Editing a nanobody against a Shewanella acetyltransferase

The target is a GCN5-related N-acetyltransferase from Shewanella.

Target sequence: MANNLEKYTSATQTLCASFTLENAYISPLITADIAALKAIGMHPDIWRFARFPKETTDAFDCYLKRVLSEPNSLLFTIRCGSTHKAIGFTRLKNINLAEKRAEIGTWLTGEYQGKKLNRYIKQQVLKVGFNILQLDEIYCYVTENNQPSIKSLLAFGFQIDANKQRLSPTQKGLLEIPQHYIFITAAQFNSLNKP

Starting nanobody, numbered sequentially along the chain: QVQLVESVGGLVQPGDSLRLSCAASGPPFRLYSMAWFRQVPGKEREFVSHIISDGRTKYADSVEGRFTISRDSAKRTVYLQMNTLAPEDTAAYYCAAVLNFTIIFTKPEQFTSWGQGTLVTVSS

Modelled complex:
């Protein structure tokens, strides 16, 4: 079952061949992962910087249903390298093959936040975008108050384009705060992965 | 920006079978979900069938048991085998695609690439 699914996404097969027991990996998100992702989505840190009006357990179910149904979006389950259990999810969305751009979204597990997992997961998702989809640029919007995500992206090699900043309401919708446009190019990613 | 080209349809009699194909070109075929829709003049496009890259399928109630969707990754082609055709199956048939390999889609606005359509006529 898992091998047949990985056969349909060459990036997943490639990444699985390169992972170690303690490293997390990505695989195509399947319907069977939804229950585990619900449990992960109950963690407060996922919602701390997200713009959602809902605060009930049903809010994550609605969010996940919406994300699952987005077109031009490839969703991946993040799995523990040693147990193979789902520990989070990530995605490429707003994939624009004509402009060769896509947006990355990564949702971290509570018990695995702050570990090297974020760097390794970003590397695997970027390989899908740059190597499989042949994109030129991968980006995300991060609110100014999400300093952990900003620091993690910059340390990886992303950079901020101050000319593409936008405003986003806060969790309560009373204040708008800047969202930084944070991106990496294929050339920059390739130079990070060369000897 | 996958490009989709449907096979030529046809004129058939009730009870006949017809196989449509849709060739895809462009980005990696395995990342796309593929669907068939149909449209009778004056009506909205109607969902017929969808196949996800892992082989899962869904059919409209009106065609289930009679139509079979399939895909051939080596030929970058999706097929619609239509058996036991009836006059109510007369329509323009459209191939559609979307970058998503996780769930079934059934609404036309969820698909971002479309073929030009091919006419299937089942005589009454």
């Amino acid at each position: 079952m898992a091998n047949n699914l990985e056969k349909y996404t060459s990036a997943t097969q490639t990444l699985c061949a390169s992972f170690t027991l303690e490293n997390a990996y990505i695989s195509p998100l399947i319907t069977a992962d939804i229950a585990a992702l619900k449990a992960i989505g109950m963690h407060p840190d996922i919602w701390r910087f997200a713009r959602f009006p809902k605060e009930t357990t049903d809010a994550f179910d609605c969010y996940l249903k919406r994300v699952l149904s987005e077109p031009n979006s490839l969703l991946f389950t993040i799995r523990c390298g040693s147990t193979h259990k789902a520990i989070g999810f990530t995605r490429l969305k707003n994939i624009n093959l004509a402009e060769k751009r896509a947006e990355i979204g990564t949702w971290l597990t509570g018990e695995y936040q702050g570990k090297k997992l974020n760097r390794y997961i970003k590397q695997q998702v970027l390989k899908v975008g740059f190597n499989i989809l042949q994109l030129d640029e991968i980006y995300c919007y991060v609110t100014e108050n999400n300093q952990p995500s900003i620091k993690s992206l910059l340390a990886f090699g992303f950079q901020i384009d101050a000319n593409k900043q936008r405003l986003s309401p806060t969790q309560k919708g009373l204040l708008e705060i800047p969202q930084h446009y944070i991106f990496i190019t294929a050339a920059q990613f390739n130079s990070l992965n060369k000897p | 920006q996958v490009q989709l080209v449907e096979s030529v349809g046809g004129l058939v009699q009730p009870g006949d079978s017809l196989r449509l194909s849709c060739a895809a070109s462009g980005p990696p075929f395995r990342l796309y979900s593929m669907a068939w829709f149909r449209q009778v003049p004056g009506k909205e496009r109607e969902f017929v069938s969808h196949i996800i890259s892992d082989g899962r399928t869904k059919y409209a109630d009106s065609v289930e048991g009679r139509f079979t969707i399939s895909r051939d990754s080596a030929k970058r082609t999706v097929y619609l085998q239509m058996n036991t055709l009836a006059p109510e199956d007369t329509a323009a048939y459209y191939c559609a695609a979307v970058l998503n390999f996780t769930i079934i889609f059934t609404k036309p606005e969820q698909f971002t690439s479309w073929g030009q359509g091919t006419l299937v006529t089942v005589s009454s």

Every structure and effect reported here comes from computer prediction, not measurement.

The starting nanobody is the template. The first variant changes P to L at position 28 (CDR1), D to E at 54 (CDR2), and L to M at 99 and F to S at 105 (CDR3). The old residues touch target I132, Y8, the N72/S73/I95/L97 patch and S69, respectively. What happens to binding?

Prediction: It likely goes up, and this variant becomes the template. Binder L28 meets target L133, while E54 rests on target I30 and hydrogen-bonds to T31, including its backbone. M99 keeps the backbone hydrogen bonds to target N72 and S73 and lies against L74 and I95; S105 has no steady partner. Glutamate's extra reach may help, but the four edits share the credit.

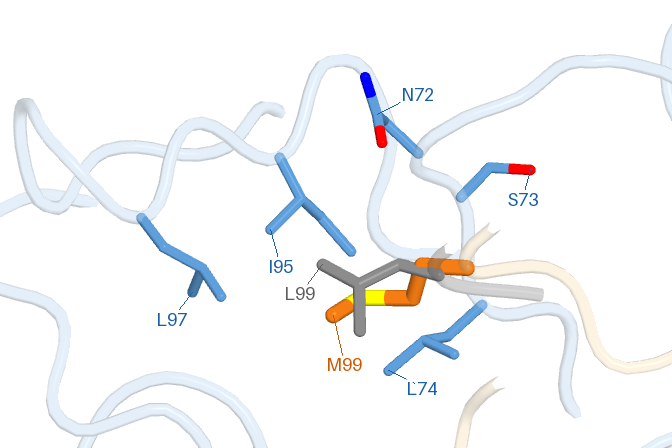
L to M at 99 beside target N72, S73, L74, I95 and L97, with the old side chain gray, the new orange and the target blue. These views use one predicted model apiece and draw its polar contacts as dashes; a bond that most other predictions lack is treated as absent in the text.

Next come R to E at position 30, L to R at 31, F to Y at 101 and I to L at 104. Binder R30 has no steady contact, L31 touches target L74, F101 nestles among target P28, L74, L75 and F76, and I104 grazes target S69. A colleague expects weaker binding; do you agree?

Prediction: Yes, it is far weaker, and the variant finds no reliable placement. Adding a charge and a hydroxyl around the target's greasy L74 patch may be costly.

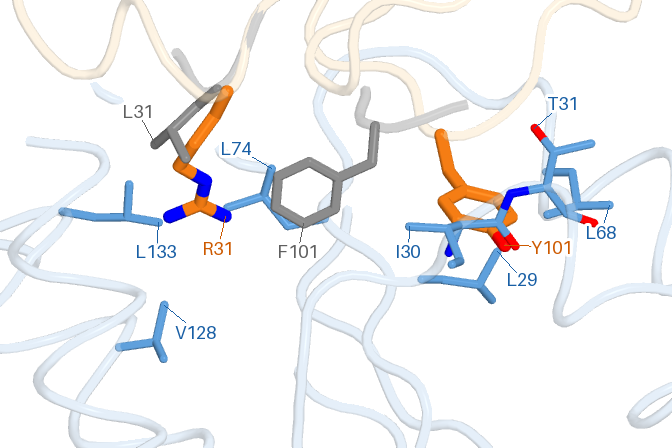
F to Y at 101 and L to R at 31, with target residues including L29, L68, L74 and L133.

Now take L to H at position 28 and R to G at 30, both in CDR1. The leucine contacts target L133; the arginine has no lasting partner. Does this variant outperform the template?

Prediction: No, it falls far short, with no dependable pose. Polar histidine may suit L133 poorly, or glycine may loosen the loop.

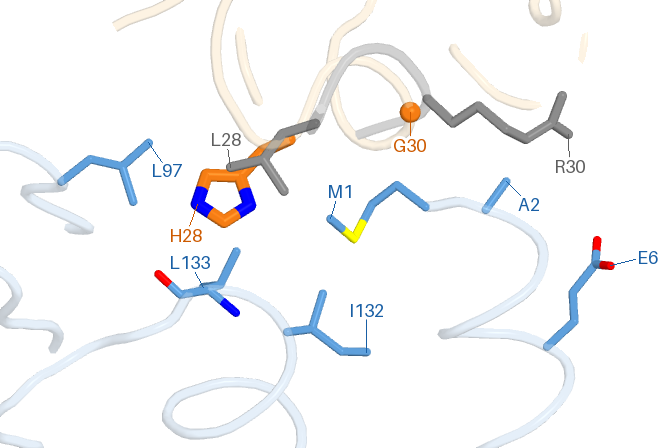
L to H at 28 and R to G at 30, with target residues including L97, I132 and L133.

Consider Y to F at position 32, S to Q at 53, M to L at 99 and T to G at 102. Binder Y32 brushes target L97, S53 has no steady contact, and M99 pairs with the target's N72 and S73 backbone. T102 touches target L29 and L68, hydrogen-bonding to the latter's backbone. What happens to binding?

Prediction: It likely drops sharply, and the binding position becomes uncertain. Leucine at 99 made those backbone bonds in the starting design, so glycine, which removes a contacting side chain, is a likelier suspect.

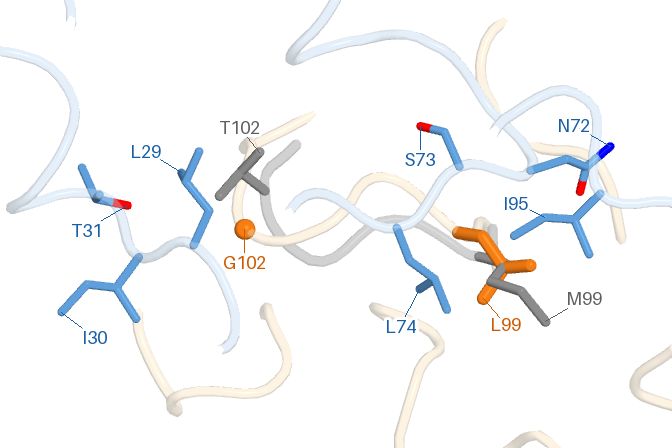
M to L at 99 and T to G at 102, with target residues including L29, N72, S73 and L74.

Another variant pairs R to S at position 30, which lacks steady contacts, with T to G at 102, which sits against target L29 and L68. Is it true that it binds more poorly?

Prediction: Yes, much more poorly, with no convincing pose. Losing threonine's packing could explain this. However, every edit at 30 has also accompanied a large loss, which the arginine's contacts do not explain.

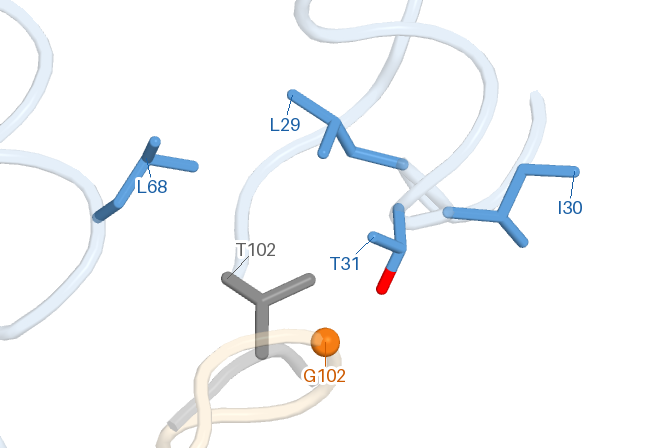
T to G at 102 beside target L29, I30, T31 and L68.

Try R to I at position 56 and N to K at 100. Binder R56 leans on and hydrogen-bonds to target T31, while N100 hydrogen-bonds to the backbone of target L68 and E70. Is it correct to call this an improvement?

Prediction: No, it underperforms badly and cannot be placed with confidence. Isoleucine's side chain cannot hydrogen-bond, and long lysine probably cannot reproduce the geometry of asparagine's compact amide.

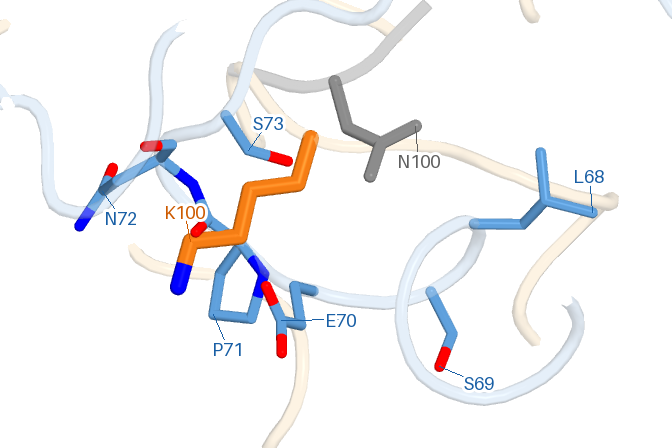
N to K at 100 beside the target stretch from L68 to S73.

Change L to R at position 28, against target L133, and E to N at 54, which touches target I30 and hydrogen-bonds to T31. What happens to binding?

Prediction: It likely falls steeply, leaving no trustworthy pose. Arginine brings charge to a nonpolar contact, and asparagine may be too short to replace glutamate.

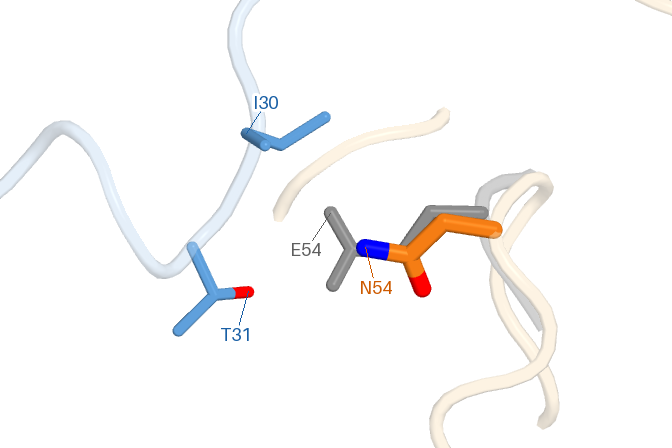
E to N at 54 beside target I30 and T31.

In CDR2, change S to R at position 53 and R to S at 56. The serine has no steady contact; the arginine touches and hydrogen-bonds to target T31. My colleague expects poorer binding; is that so?

Prediction: No, it binds more strongly and becomes the template. Binder R53 reaches target P28, perhaps using its long aliphatic stem, while S56 only skims T31. Elsewhere, binder T112 gains contact with target P71, and T102 loses its hydrogen bond to target L68. The hydrogen bond from 56 appears dispensable here.

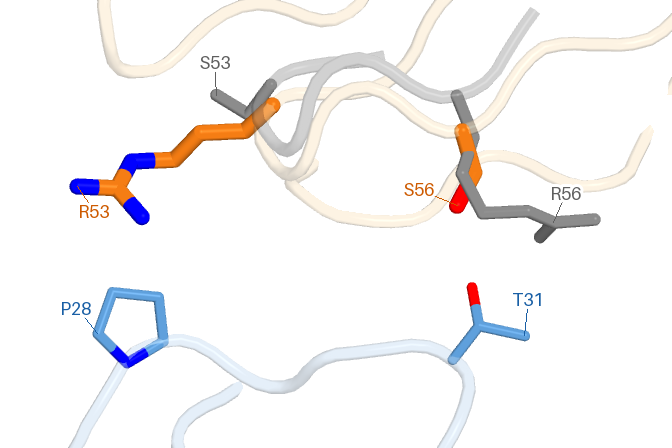
S to R at 53 and R to S at 56 beside target P28 and T31.

Next are E to I at position 54 and S to H at 56. The glutamate contacts target I30 and hydrogen-bonds to T31, which the serine just skims. Does this variant outperform the template?

Prediction: No, it does far worse, without a settled pose. Isoleucine cannot supply glutamate's side-chain hydrogen bonding, and histidine may crowd the same spot.

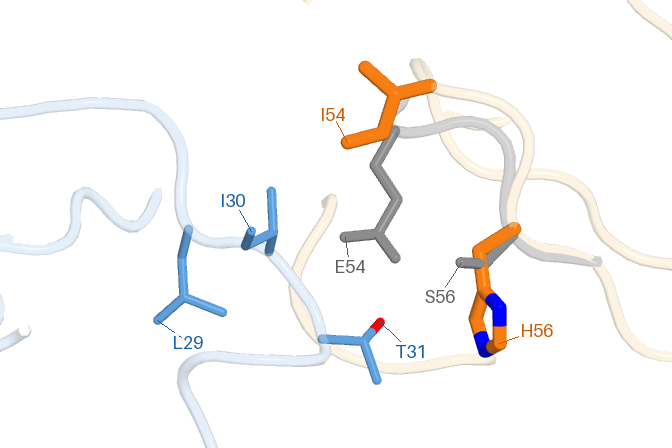
E to I at 54 and S to H at 56 beside target L29, I30 and T31.

Combine L to T at position 28, I to L at 52, F to R at 101 and S to R at 105. Binder L28 now touches target L97 and L133, and F101 lies against target P28, L74, L75 and F76. I52 and S105 graze target T31 and S69, respectively. What happens to binding?

Prediction: It likely goes down a long way, and no reliable complex emerges. Charged arginine in phenylalanine's hydrophobic seat is a plausible cause, though not an isolated one.

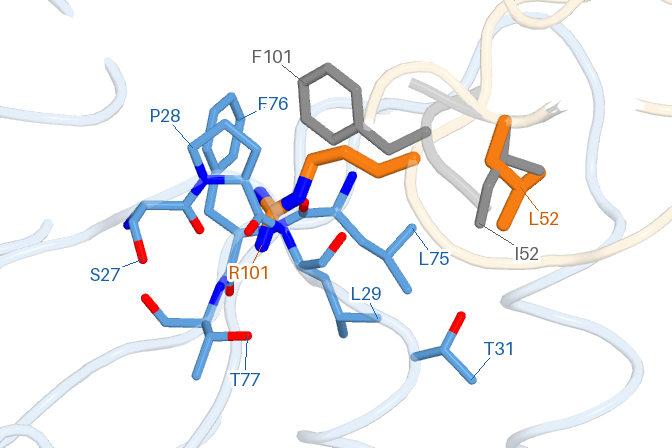
F to R at 101 and I to L at 52, with target residues including P28, T31, L75 and F76.

In CDR3, change T to Y at position 102 and I to M at 104. The threonine contacts target L29 and I30; the isoleucine lightly touches target K65, L68 and S69. Is my colleague right to expect weaker binding?

Prediction: No, binding is stronger, and this becomes the template. Binder Y102 spans target L29, T31, I34 and L68, while M104 settles against K65, L68 and S69. A broad ring and a flexible, unbranched chain probably cover this surface more fully, though their contributions cannot be separated.

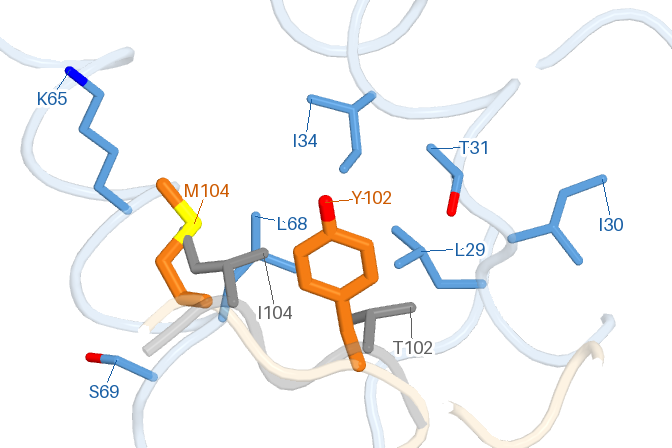
T to Y at 102 and I to M at 104, with target residues including L29, I34, K65 and L68.

Now change M to N at position 99 and M to E at 104. Besides its backbone pairing, M99 touches target L74, I95 and L97; M104 rests on target K65, L68 and S69. Is it correct that this variant binds better?

Prediction: No, it binds far worse, and its pose is unresolved. Both edits exchange nonpolar packing for polar groups, and any attraction between glutamate and target K65 seems insufficient to compensate.

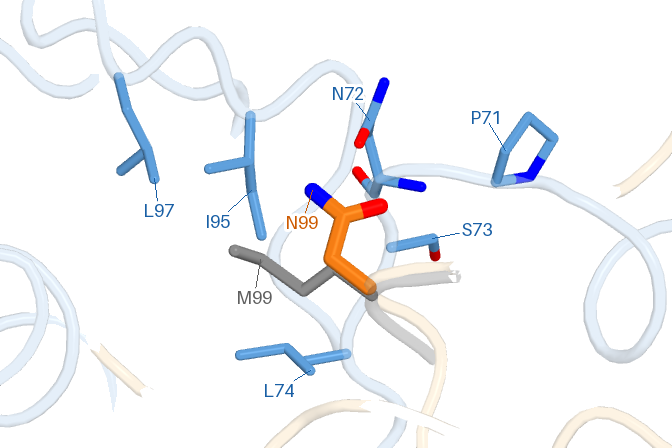
M to N at 99, with target residues including N72, L74, I95 and L97.

Take M to D at position 99 and F to R at 101. The old residues share target L74, with methionine also reaching I95 and L97, and phenylalanine P28, L75 and F76. What happens to binding?

Prediction: It likely plunges, with no credible placement. Burying charges against these nonpolar residues probably means shedding water for little return.

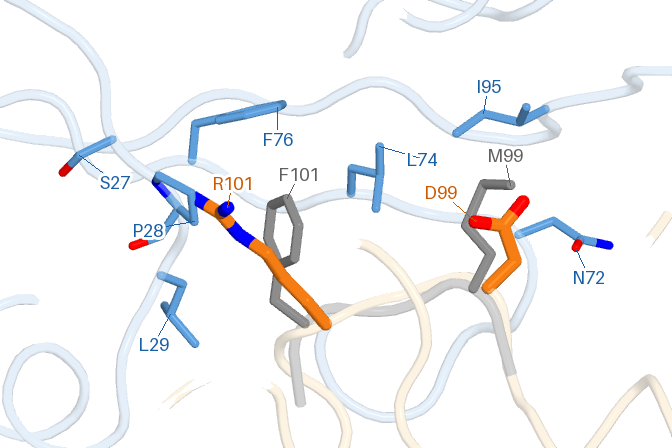
M to D at 99 and F to R at 101, with target residues including P28, L74, F76 and I95.

Consider E to P at position 54, which hydrogen-bonds to target T31, and Y to L at 102, which covers target L29, T31, I34 and L68. Would you share a colleague's view that binding weakens?

Prediction: Yes, it weakens greatly, and the pose is uncertain. Proline removes glutamate's hydrogen-bonding group and constrains the loop, while leucine may cover less surface than tyrosine.

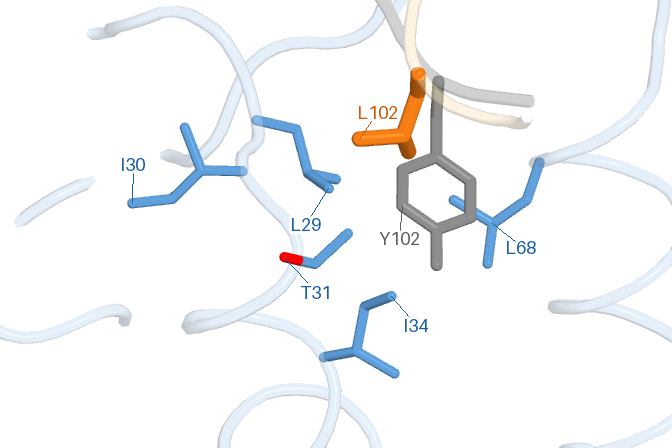
Y to L at 102 beside target L29, I30, T31, I34 and L68.

Try L to E at position 28, against target L97 and L133, and V to T at 98, against target P71. Does this variant beat the template?

Prediction: No, it trails by a wide margin and lacks a dependable pose. Both edits put polar groups on nonpolar contacts, with charged glutamate the more drastic change.

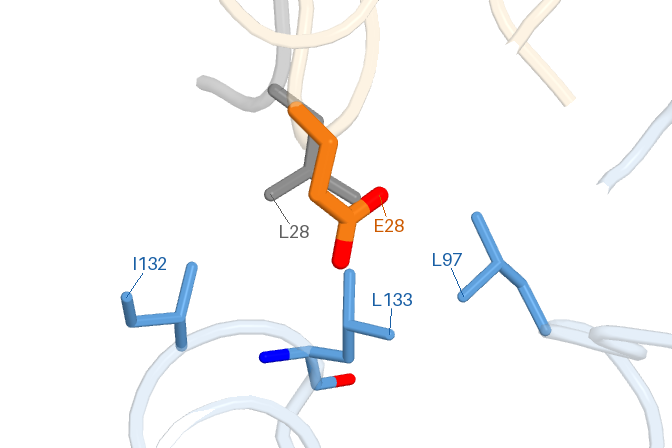
L to E at 28 beside target L97, I132 and L133.

Change E to T at position 54, the partner of target I30 and T31, and M to Y at 104, which lies on target K65, L68 and S69. What happens to binding?

Prediction: It likely declines steeply, with no convincing complex. Threonine may lack glutamate's reach, and a rigid ring may fit poorly where methionine can bend.

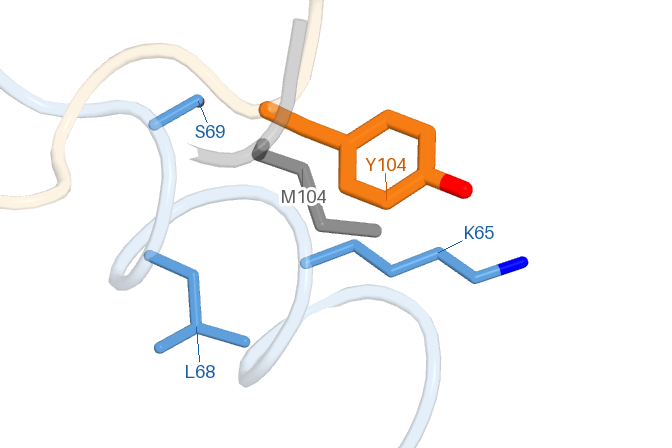
M to Y at 104 beside target K65, L68 and S69.

The best design is the template that gained Y102 and M104. It also carries the edits to L28, R53, E54, S56, M99 and S105. It has a confidently modelled interface and is predicted to bind far better than the start.

Final sequence: QVQLVESVGGLVQPGDSLRLSCAASGPLFRLYSMAWFRQVPGKEREFVSHIIREGSTKYADSVEGRFTISRDSAKRTVYLQMNTLAPEDTAAYYCAAVMNFYIMSTKPEQFTSWGQGTLVTVSS

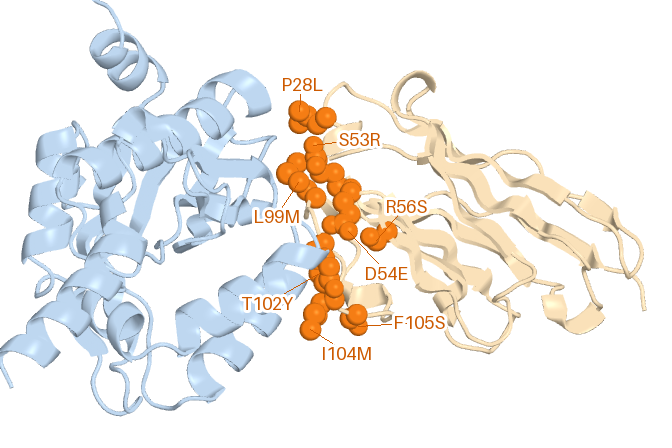
The final complex, with the target pale blue, the binder pale orange and side chains differing from the start as orange spheres.

Because edits always come in groups, preferences at individual positions are inferences. The predictions favor a largely hydrophobic CDR3: V98 on target P71, M99 on L74, I95 and L97, F101 on P28 and L74 to F76, Y102 across L29, T31, I34 and L68, and flexible M104 along K65, L68 and S69. In CDR1, they favor leucines at 28 and 31 against the target's own leucines.

Polar anchors complete the favored interface: binder E54 bonds to target T31, N100 to the backbone of L68 and E70, and the backbone of 99 to N72 and S73. Arginine at 53, reaching target P28, is favored together with serine at 56. The predictions argue against polar or charged replacements at 28, 31, 99, 101 and 104, glycine at 102, and giving up E54 or N100. Binder R30 also seems worth keeping, although its contacts do not say why.